# Designing an antibody against a Pasteurellaceae single-stranded DNA-binding protein

How do you cover a greasy patch that has negative charges right beside it? Nonpolar side chains favor burial, while carboxylates are costly to pull out of water unless they find new partners. This site on a Pasteurellaceae single-stranded DNA-binding protein poses that problem, with prolines, tyrosines and aliphatic residues lying near aspartate and glutamate.

Target sequence: MKDLSNYLLKVEILPDSKVVERSGVSEKTGKEWHIKTQQAYIHLGKPYPSEFKIKVPDGSEPYPEGFYYLHPLSFKVSSYLDNIQLNDIVLIPVDEY

Starting antibody variable domains: VH: EVQLVESGGGLVQPGGSLRLSCAASGFPLRVYGIHWVRQAPGKGLEWVGWILSIYGWIDYADSVKGRFTISADTSKNTAYLQMNSLRAEDTAVYYCARGLIKFEYWGQGTLVTVSS VL: DIQMTQSPSSLSASVGDRVTITCRASQDIYNFLAWYQQKPGKAPKLLIYSGSNLKSGVPSRFSGSGSGTDFTLTISSLQPEDFATYYCQQSYSLPWTFGQGTKVEIK

In silico complex, binder last:
């Protein structure tokens, strides 16, 4: 077990990945909300990668194009059901490994 | 081509301050780990600290904590090492390096001399 | 903090010799170990990462082995250009730490 790349979840950001911004006012609370997401692809061991969206914090630039690994800090254990859940996504360029 | 170029080294008196720059090219500094590593004359390598700008991850060696500050200006693709309250034992060549679990790219280094 | 202890601190060897440098971590670092070469007046150069992976472009006479706490850098047939100081470095736990270095002298 010499190469960590064989055990890491790979995520691809394409050169023209779409960034979508949406905003509105919550009917329940009356507060403004704003969300920015970036299109990405994750390799889950299937023949083709799966599309998903990464939340981009307000005021942050989208991820640059390239290949990344999903960092373990992207996950948490839920206190409610003791389930593994996604946390805020953390991506590290494959070249770092 | 990935390059790192340190600058800002020089002669400074004990208690003084100096700011080093690490200009990066060939990659977006914001998503890569940038480390400062120093080497006193005739001595080994000592990790000083690092930054991963996109997540605001910053940490320091105990020997410099409270005196040194690492920052980055991603619009200039440049990392900085602000050194305050300098001591003679801070005399070293300061390198910046890119990596996380391995330092594949290094700058040429910049010499900081702390002397009366 | 994880302490990295290299052995020997220095050695002299002839061209063609097999050279072995060891590095011991004060706790289990799995395979999070890199080896660097540094020549006088130059920045360190990565040779080996993750314990045994040879960086692209590094001559095949360099090899790394070990895991856990005990690691070895081997130069199978020492060349004149291998005169340098060698460092191990752990990347398992912050702060990253280096061994004290091993100076390899030819002759």
């Amino acid at each position: 077990m010499k190469d960590l790349s064989n055990y890491l979840l790979k995520v691809e950001i394409l050169p023209d990945s779409k960034v979508v911004e949406r905003s509105g006012v919550s009917e329940k609370t009356g507060k403004e909300w704003h969300i920015k997401t970036q299109q990405a692809y994750i390799h889950l061991g299937k023949p083709y990668p799966s599309e998903f969206k990464i939340k981009v914090p307000d005021g942050s630039e989208p991820y640059p194009e390239g290949f990344y690994y999903l960092h373990p800090l992207s996950f948490k254990v839920s206190s409610y059901l003791d389930n593994i859940q996604l946390n805020d996504i953390v991506l590290i360029p494959v070249d770092e490994y | 081509e990935v390059q790192l170029v340190e600058s800002g080294g020089g002669l400074v008196q004990p208690g003084g301050s100096l700011r080093l720059s690490c200009a990066a090219s060939g990659f977006p500094l914001r998503v890569y780990g940038i480390h400062w590593v120093r080497q006193a004359p005739g001595k080994g390598l000592e990790w000083v600290g690092w930054i991963l700008s996109i997540y605001g991850w910053i940490d320091y060696a105990d020997s410099v904590k409270g005196r040194f500050t690492i920052s980055a200006d991603t619009s200039k693709n440049t990392a900085y090492l602000q050194m305050n309250s300098l001591r003679a034992e801070d005399t070293a060549v300061y390198y910046c390096a890119r990596g996380l679990i391995k330092f594949e790219y290094w700058g040429q280094g910049t010499l900081v001399t702390v002397s009366s | 903090d994880i302490q990295m202890t290299q052995s020997p601190s220095s050695l002299s060897a002839s061209v063609g010799d097999r050279v072995t440098i060891t590095c011991r971590a004060s706790q289990d670092i799995y395979n999070f170990l890199a080896w660097y070469q540094q020549k006088p007046g130059k920045a360190p150069k990565l040779l080996i990462y993750s314990g045994s992976n040879l960086k692209s472009g590094v001559p095949s006479r360099f090899s790394g082995s070990g895991s856990g706490t005990d690691f070895t850098l081997t130069i199978s047939s020492l060349q004149p250009e291998d005169f340098a100081t060698y460092y191990c470095q752990q990347s398992y736990s912050l702060p990253w730490t280096f061994g004290q270095g091993t100076k390899v002298e030819i002759k």

All structures and binding effects here come from computation, not from laboratory measurement. H: and L: mark the antibody's heavy and light chains, and residues without a prefix belong to the target. Numbering runs sequentially along each chain.

The heavy chain's three binding loops, CDR-H1 to CDR-H3, supply most of the starting interface. Each candidate is compared with the parent sequence, the best design up to that point.

## Candidate 1: H:Arg30 and H:Tyr32

Q: What happens in CDR-H1 with tyrosine in place of H:Arg30 and glutamate in place of H:Tyr32?

A: Predicted affinity decreases sharply, and no reliable binding geometry emerges. In the parent, H:Arg30 hydrogen-bonds to the backbone of Glu61 and Pro62, while H:Tyr32 rests on Pro93 and Glu96 and hydrogen-bonds to Asp95. A glutamate beside those acids would probably be repelled, though either replacement could contribute.

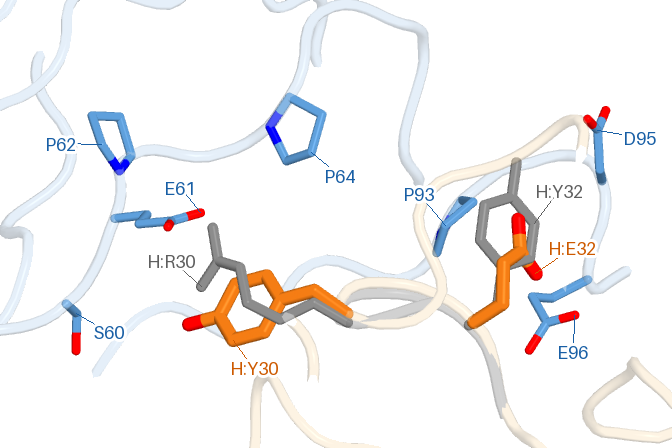
Tyrosine in place of H:Arg30 and glutamate in place of H:Tyr32, overlaid on the parent's pose near Glu61, Asp95 and Glu96, with old side chains gray, new ones orange and target residues blue. In every panel, a dashed line is a polar contact in that particular model; the description keeps to bonds found in a majority of the models.

## Candidate 2: H:Val31 and H:Trp57

Q: What does isoleucine do in place of both H:Val31 in CDR-H1 and H:Trp57 in CDR-H2?

A: The pair is predicted to be severely damaging, leaving the complex uncertain. H:Val31 lies against Pro64 and Pro93, and H:Trp57 spans His71, Leu73 and Val90. Isoleucine may be too small to replace that broad ring, but this candidate cannot separate the two changes.

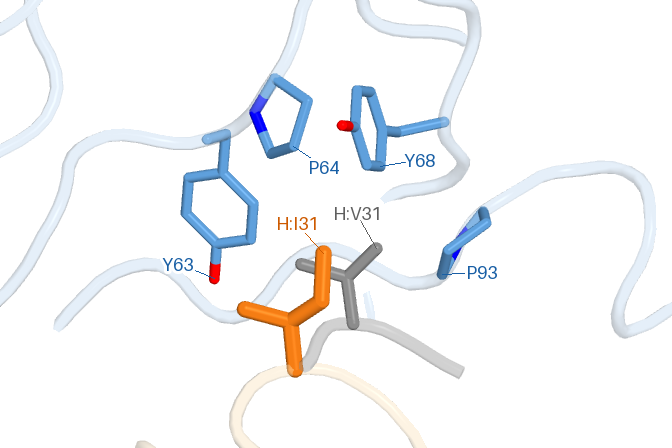
Isoleucine in place of H:Val31, with Pro64, Tyr68 and Pro93.

## Candidate 3: H:Arg98

Q: How does tyrosine fare in place of H:Arg98, at the base of CDR-H3?

A: Predicted affinity decreases steeply, with no dependable placement on the target. The arginine only grazes Asp95 and Glu96, so direct contacts hardly explain the loss. Its positive charge may offset those acids, or it may support the loop's shape.

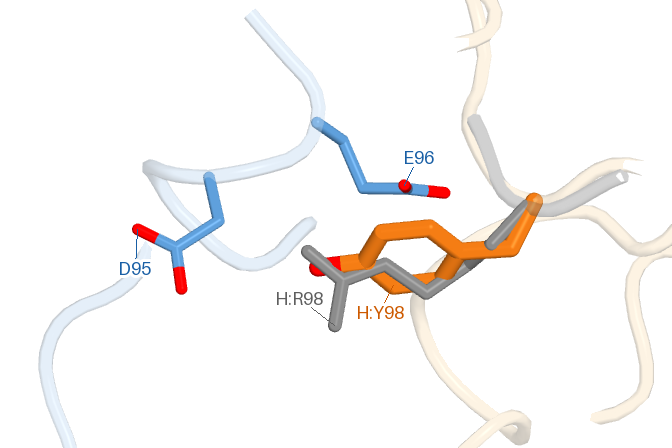
Tyrosine in place of H:Arg98, overlaid on the parent's pose beside Asp95 and Glu96.

## Candidate 4: H:Tyr55 and L:Ser52

Q: What follows from proline in place of H:Tyr55 in CDR-H2 and leucine in place of L:Ser52 in CDR-L2?

A: These replacements are predicted to be very damaging, and the binding mode is unresolved. H:Tyr55 packs against Tyr63, Val90 and Leu91, and hydrogen-bonds to Tyr63 and the Leu91 backbone. Proline offers neither its reach nor its hydroxyl. L:Ser52 merely brushes Lys2, making it the less likely cause.

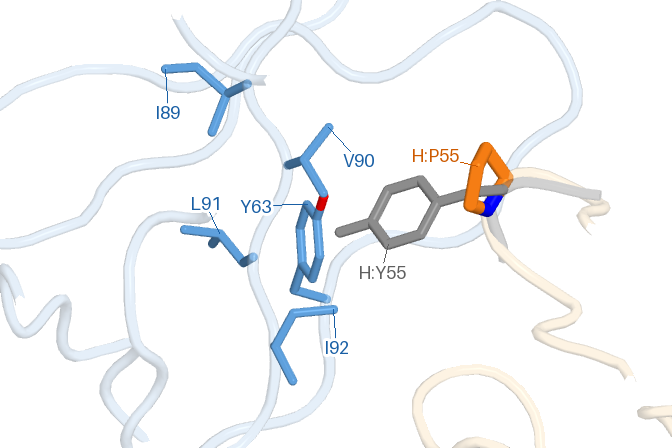
Proline in place of H:Tyr55, overlaid on the parent's pose near Tyr63, Val90 and Leu91.

## Candidate 5: H:Tyr32 and L:Tyr49

Q: What about aspartate in place of H:Tyr32, with lysine in place of the framework residue L:Tyr49?

A: A large decrease in predicted affinity follows, without a convincing complex. L:Tyr49 has only marginal contact with Tyr97, whereas H:Tyr32 directly faces Asp95 and Glu96. As in candidate 1, charge repulsion is plausible, but a second replacement clouds the cause.

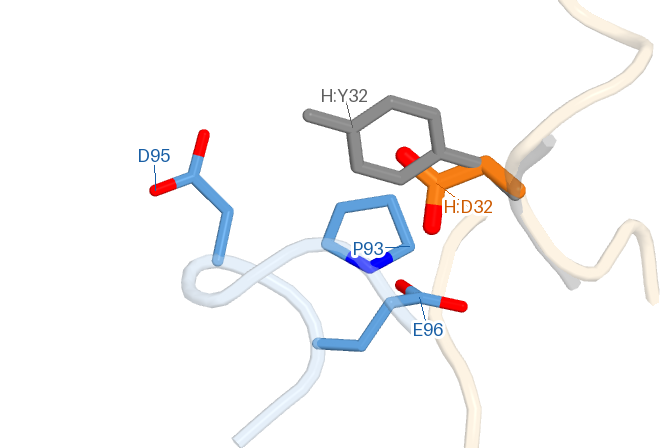
Aspartate in place of H:Tyr32, overlaid on the parent's pose beside Pro93, Asp95 and Glu96.

## Candidate 6: H:Val31 and L:Ser52

Q: What comes of isoleucine in place of H:Val31 and aspartate in place of L:Ser52?

A: The combination is predicted to be tolerated, with no clear gain, so the parent stays. Isoleucine keeps the Pro64 and Pro93 contacts and reaches Tyr68, while aspartate skims Met1. Elsewhere, H:Arg98 gains a salt bridge to Asp95 and L:Phe32 leaves Leu4. Since isoleucine fits here, losing H:Trp57 becomes the likelier explanation for candidate 2.

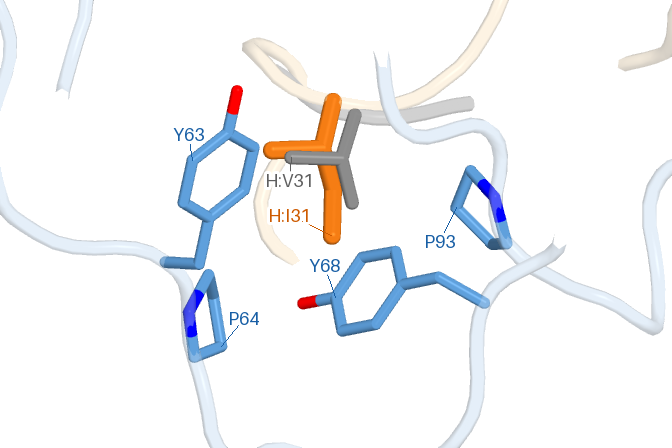
Isoleucine in place of H:Val31, among Tyr63, Pro64, Tyr68 and Pro93.

## Candidate 7: H:Tyr55

Q: What is the effect of valine in place of H:Tyr55?

A: On its own, this is predicted to be highly damaging, and no trustworthy complex forms. Valine is hydrophobic but short, and its side chain cannot hydrogen-bond. Nonpolar character alone seems insufficient for the surface around Tyr63 and Leu91.

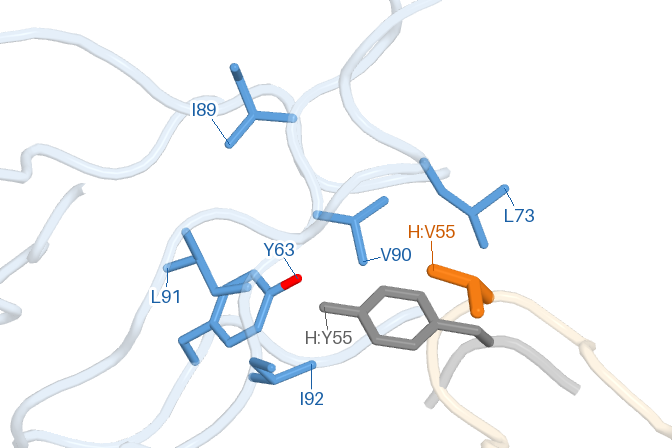
Valine in place of H:Tyr55, with Tyr63, Val90 and Leu91.

## Candidate 8: L:Ser52

Q: What changes with tyrosine in place of L:Ser52?

A: Predicted affinity is essentially unchanged, and the parent is retained. A glancing contact with Lys2 becomes one with Met1, and H:Trp57 loses its packing against His71. This peripheral position apparently gives a large ring little to grip.

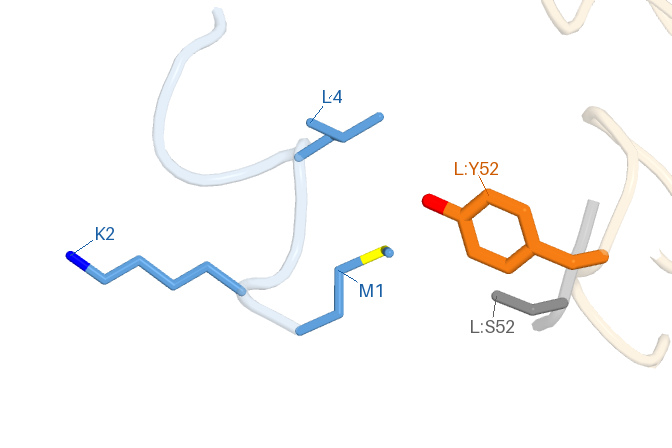
Tyrosine in place of L:Ser52, near Met1, Lys2 and Leu4.

## Candidate 9: H:Leu100

Q: How does CDR-H3 respond to tyrosine in place of H:Leu100?

A: Predicted affinity increases, and this becomes the parent sequence. Leucine packs against Glu96 and Tyr97. Tyrosine keeps those neighbors, extends to Ile92 and His71, and hydrogen-bonds to the histidine. A longer side chain with a polar tip appears to suit this mixed surface. Meanwhile H:Ile54 and H:Tyr55 pick up Pro57, although some packing is lost, including H:Trp57 against His71.

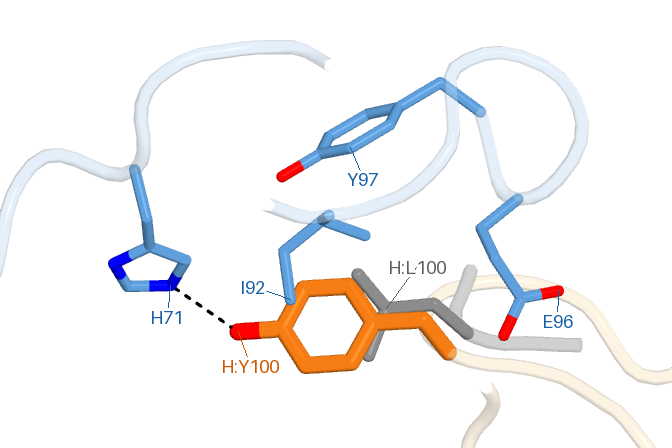
Tyrosine in place of H:Leu100, with His71, Ile92, Glu96 and Tyr97.

## Candidate 10: H:Tyr32 and H:Phe103

Q: What results from arginine in place of H:Tyr32 and leucine in place of H:Phe103 in CDR-H3?

A: The pair is predicted to be advantageous, and both replacements carry forward. Arginine preserves the packing against Pro93 and Glu96 and forms salt bridges with Asp95 and Glu96, while H:Arg98 gives up its bridge to Asp95. Neither residue at H:103 makes lasting target contact. Complementary charge is the natural explanation, though an indirect effect of leucine remains possible.

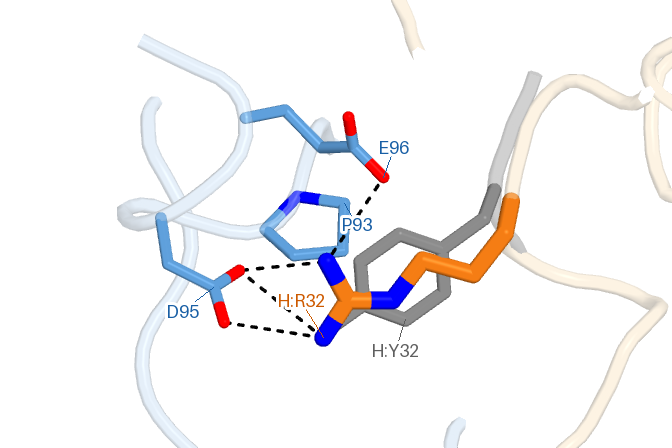
Arginine in place of H:Tyr32, beside Pro93, Asp95 and Glu96.

## Candidate 11: H:Ile54 and H:Tyr55

Q: How does CDR-H2 fare with leucine in place of H:Ile54 and valine in place of H:Tyr55?

A: Predicted affinity decreases drastically, and the docking is unreliable. Both parent residues lie against Pro57 and Tyr63. Valine alone causes a comparable loss in candidate 7, so we learn little about leucine.

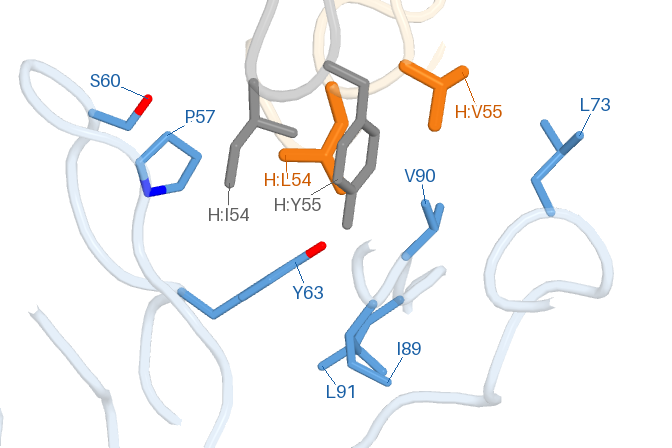
Leucine in place of H:Ile54 and valine in place of H:Tyr55, near Pro57, Tyr63 and Leu91.

## Candidate 12: H:Tyr55

Q: What happens with tryptophan in place of H:Tyr55?

A: This is predicted to be strongly damaging. Tryptophan still hydrogen-bonds to Tyr63 and touches Pro57 and Val90, and it adds Asp88 and Ile89. However, it loses the packing against Tyr63 and the bond to the Leu91 backbone. The position seems to require tyrosine's particular geometry, which extra surface cannot replace.

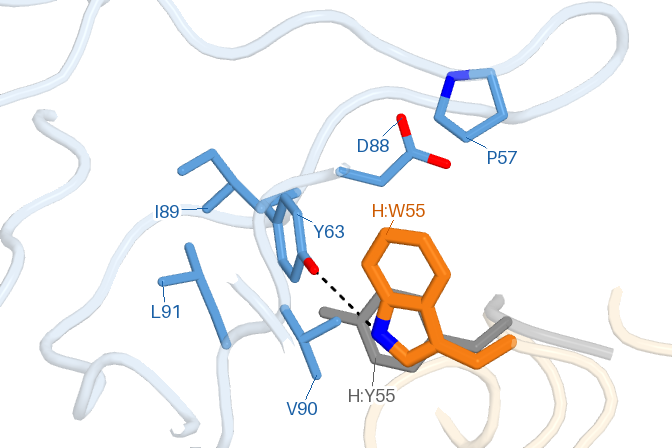
Tryptophan in place of H:Tyr55, with Tyr63, Asp88, Ile89 and Leu91.

## Candidate 13: H:Arg32 and H:Gly33

Q: What does CDR-H1 make of tyrosine in place of H:Arg32 and serine in place of H:Gly33?

A: Predicted affinity decreases. Serine adds hydrogen bonding to Glu96, where glycine has no steady contact, and tyrosine hydrogen-bonds to Asp95. But the H:Arg32 salt bridges disappear, and H:Arg98 switches from Glu96 to Asp95. Neutral donors may be a poor substitute for charge here, although serine could carry its own cost.

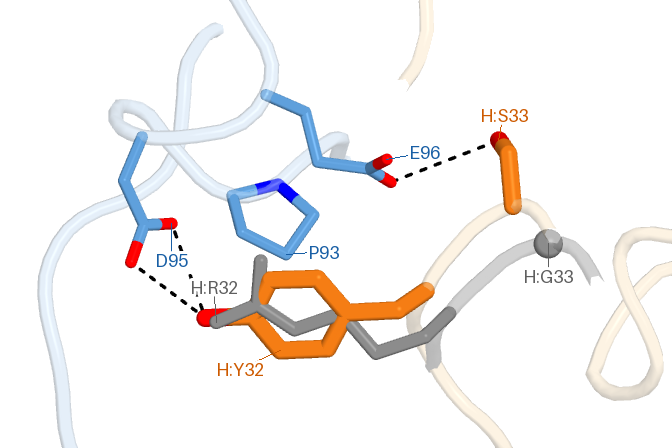
Tyrosine in place of H:Arg32 and serine in place of H:Gly33, beside Asp95 and Glu96.

## Candidate 14: H:Ile101

Q: What is the effect of valine in place of H:Ile101 in CDR-H3?

A: The replacement is predicted to be tolerated but brings no clear benefit, so isoleucine stays. Both residues pack against Tyr97, suggesting that the extra carbon contributes little.

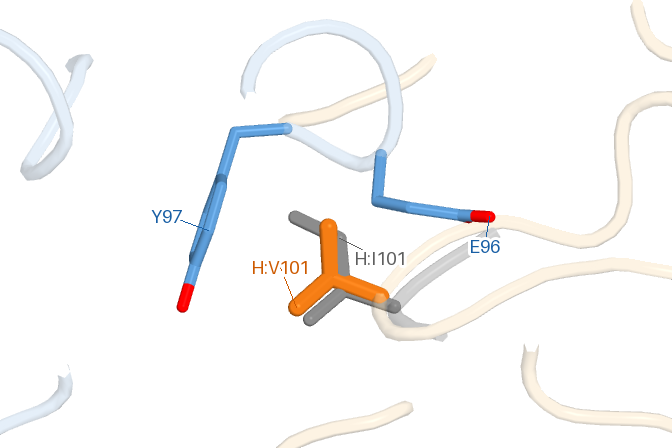
Valine in place of H:Ile101, near Glu96 and Tyr97.

## Candidate 15: H:Arg30 and L:Ser52

Q: What follows from serine in place of H:Arg30 and aspartate in place of L:Ser52?

A: Together they are predicted to be advantageous, and both enter the parent sequence. Serine gives up arginine's contacts with Glu61 and Pro62 and only brushes Pro64. L:52 has no steady target contact before or after. Nearby, H:Val31 regains Pro93 and the H:Ile54 backbone hydrogen-bonds to Ser60. A smaller residue at H:30 may let these loops settle, but neither replacement is tested alone.

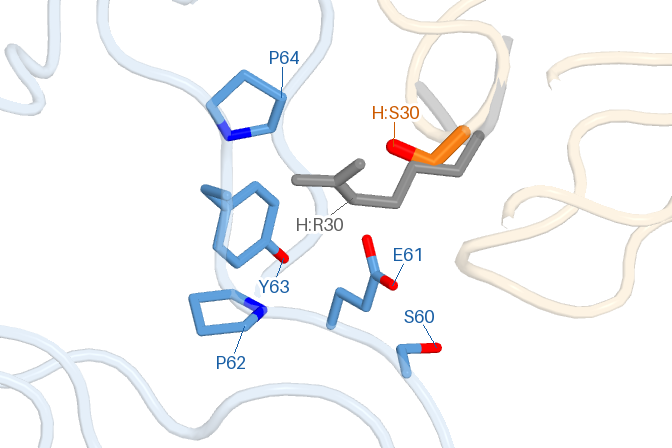
Serine in place of H:Arg30, with Ser60, Glu61, Pro62 and Pro64.

## Candidate 16: H:Tyr55

Q: What about phenylalanine in place of H:Tyr55?

A: The change is predicted to be damaging. The ring keeps its packing against Pro57, Tyr63 and Val90, but the hydrogen bonds to Tyr63 and the Leu91 backbone vanish. The loss is milder than with valine or tryptophan, suggesting that ring shape and hydroxyl each contribute.

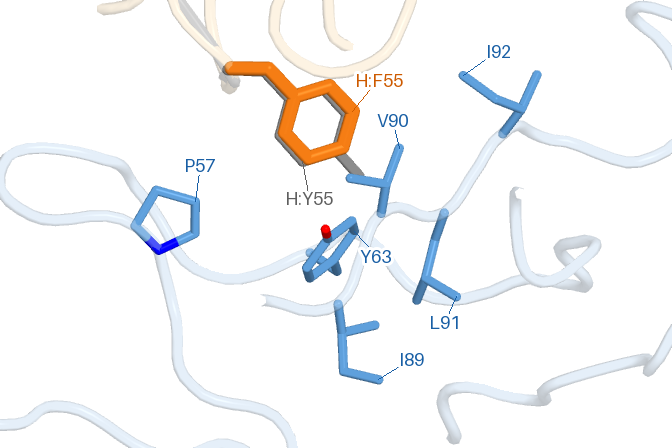
Phenylalanine in place of H:Tyr55, with Pro57, Tyr63, Val90 and Leu91.

## Candidate 17: H:Leu52 and L:Tyr49

Q: What comes of alanine in place of H:Leu52 in CDR-H2 and lysine in place of L:Tyr49?

A: Predicted affinity decreases greatly, with no credible arrangement on the target. In this parent, H:Leu52 just grazes Ile92 and L:Tyr49 packs against Met1. Such modest contacts do not readily explain the loss, and either residue may support neighboring loops. The lysine also appears in candidate 5, but never alone.

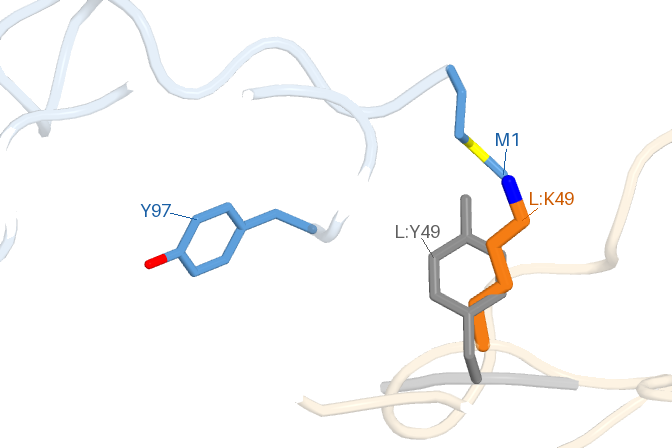
Lysine in place of L:Tyr49, overlaid on the parent's pose near Met1 and Tyr97.

## What this target wants from a binder

The best design is candidate 15: VH: EVQLVESGGGLVQPGGSLRLSCAASGFPLSVRGIHWVRQAPGKGLEWVGWILSIYGWIDYADSVKGRFTISADTSKNTAYLQMNSLRAEDTAVYYCARGYIKLEYWGQGTLVTVSS VL: DIQMTQSPSSLSASVGDRVTITCRASQDIYNFLAWYQQKPGKAPKLLIYSGDNLKSGVPSRFSGSGSGTDFTLTISSLQPEDFATYYCQQSYSLPWTFGQGTKVEIK

It differs from the start by H:Ser30, H:Arg32, H:Tyr100, H:Leu103 and L:Asp52. Its predicted affinity is much higher, though confidence in the modelled interface is only moderate.

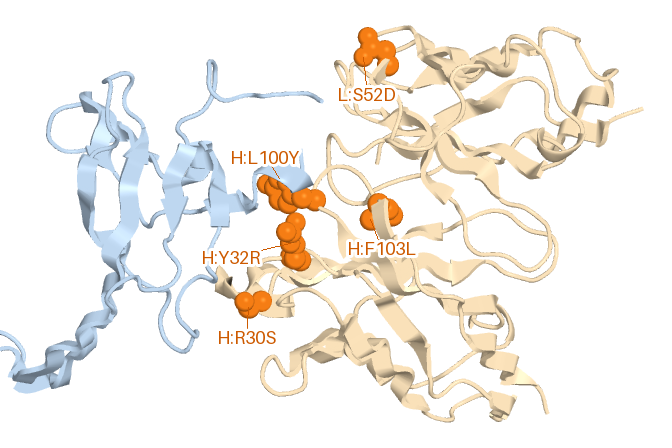
The whole final complex, with the target pale blue, the binder pale orange and side chains that differ from the start as orange spheres.

The predictions favor tyrosines that combine packing with hydrogen bonding: H:Tyr55 at Tyr63 and the Leu91 backbone, and H:Tyr100 at His71 and Ile92. They also favor positive charge facing Asp95 and Glu96, supplied by H:Arg32 and H:Arg98.

Around these anchors, valine or isoleucine serves at H:31 against Pro64 and Pro93, and at H:101 against Tyr97. H:Trp57 over Leu73 and Val90 appears worth keeping, as does H:Ile54 against Pro57 and Tyr63. H:30 can be small, and L:52 accepts varied side chains.

The predictions argue most directly against replacing H:Tyr55 or putting tyrosine at H:98. With less certainty, because the evidence comes from paired replacements, they also disfavor acids at H:32, a smaller side chain at H:57 or H:52, and lysine at L:49.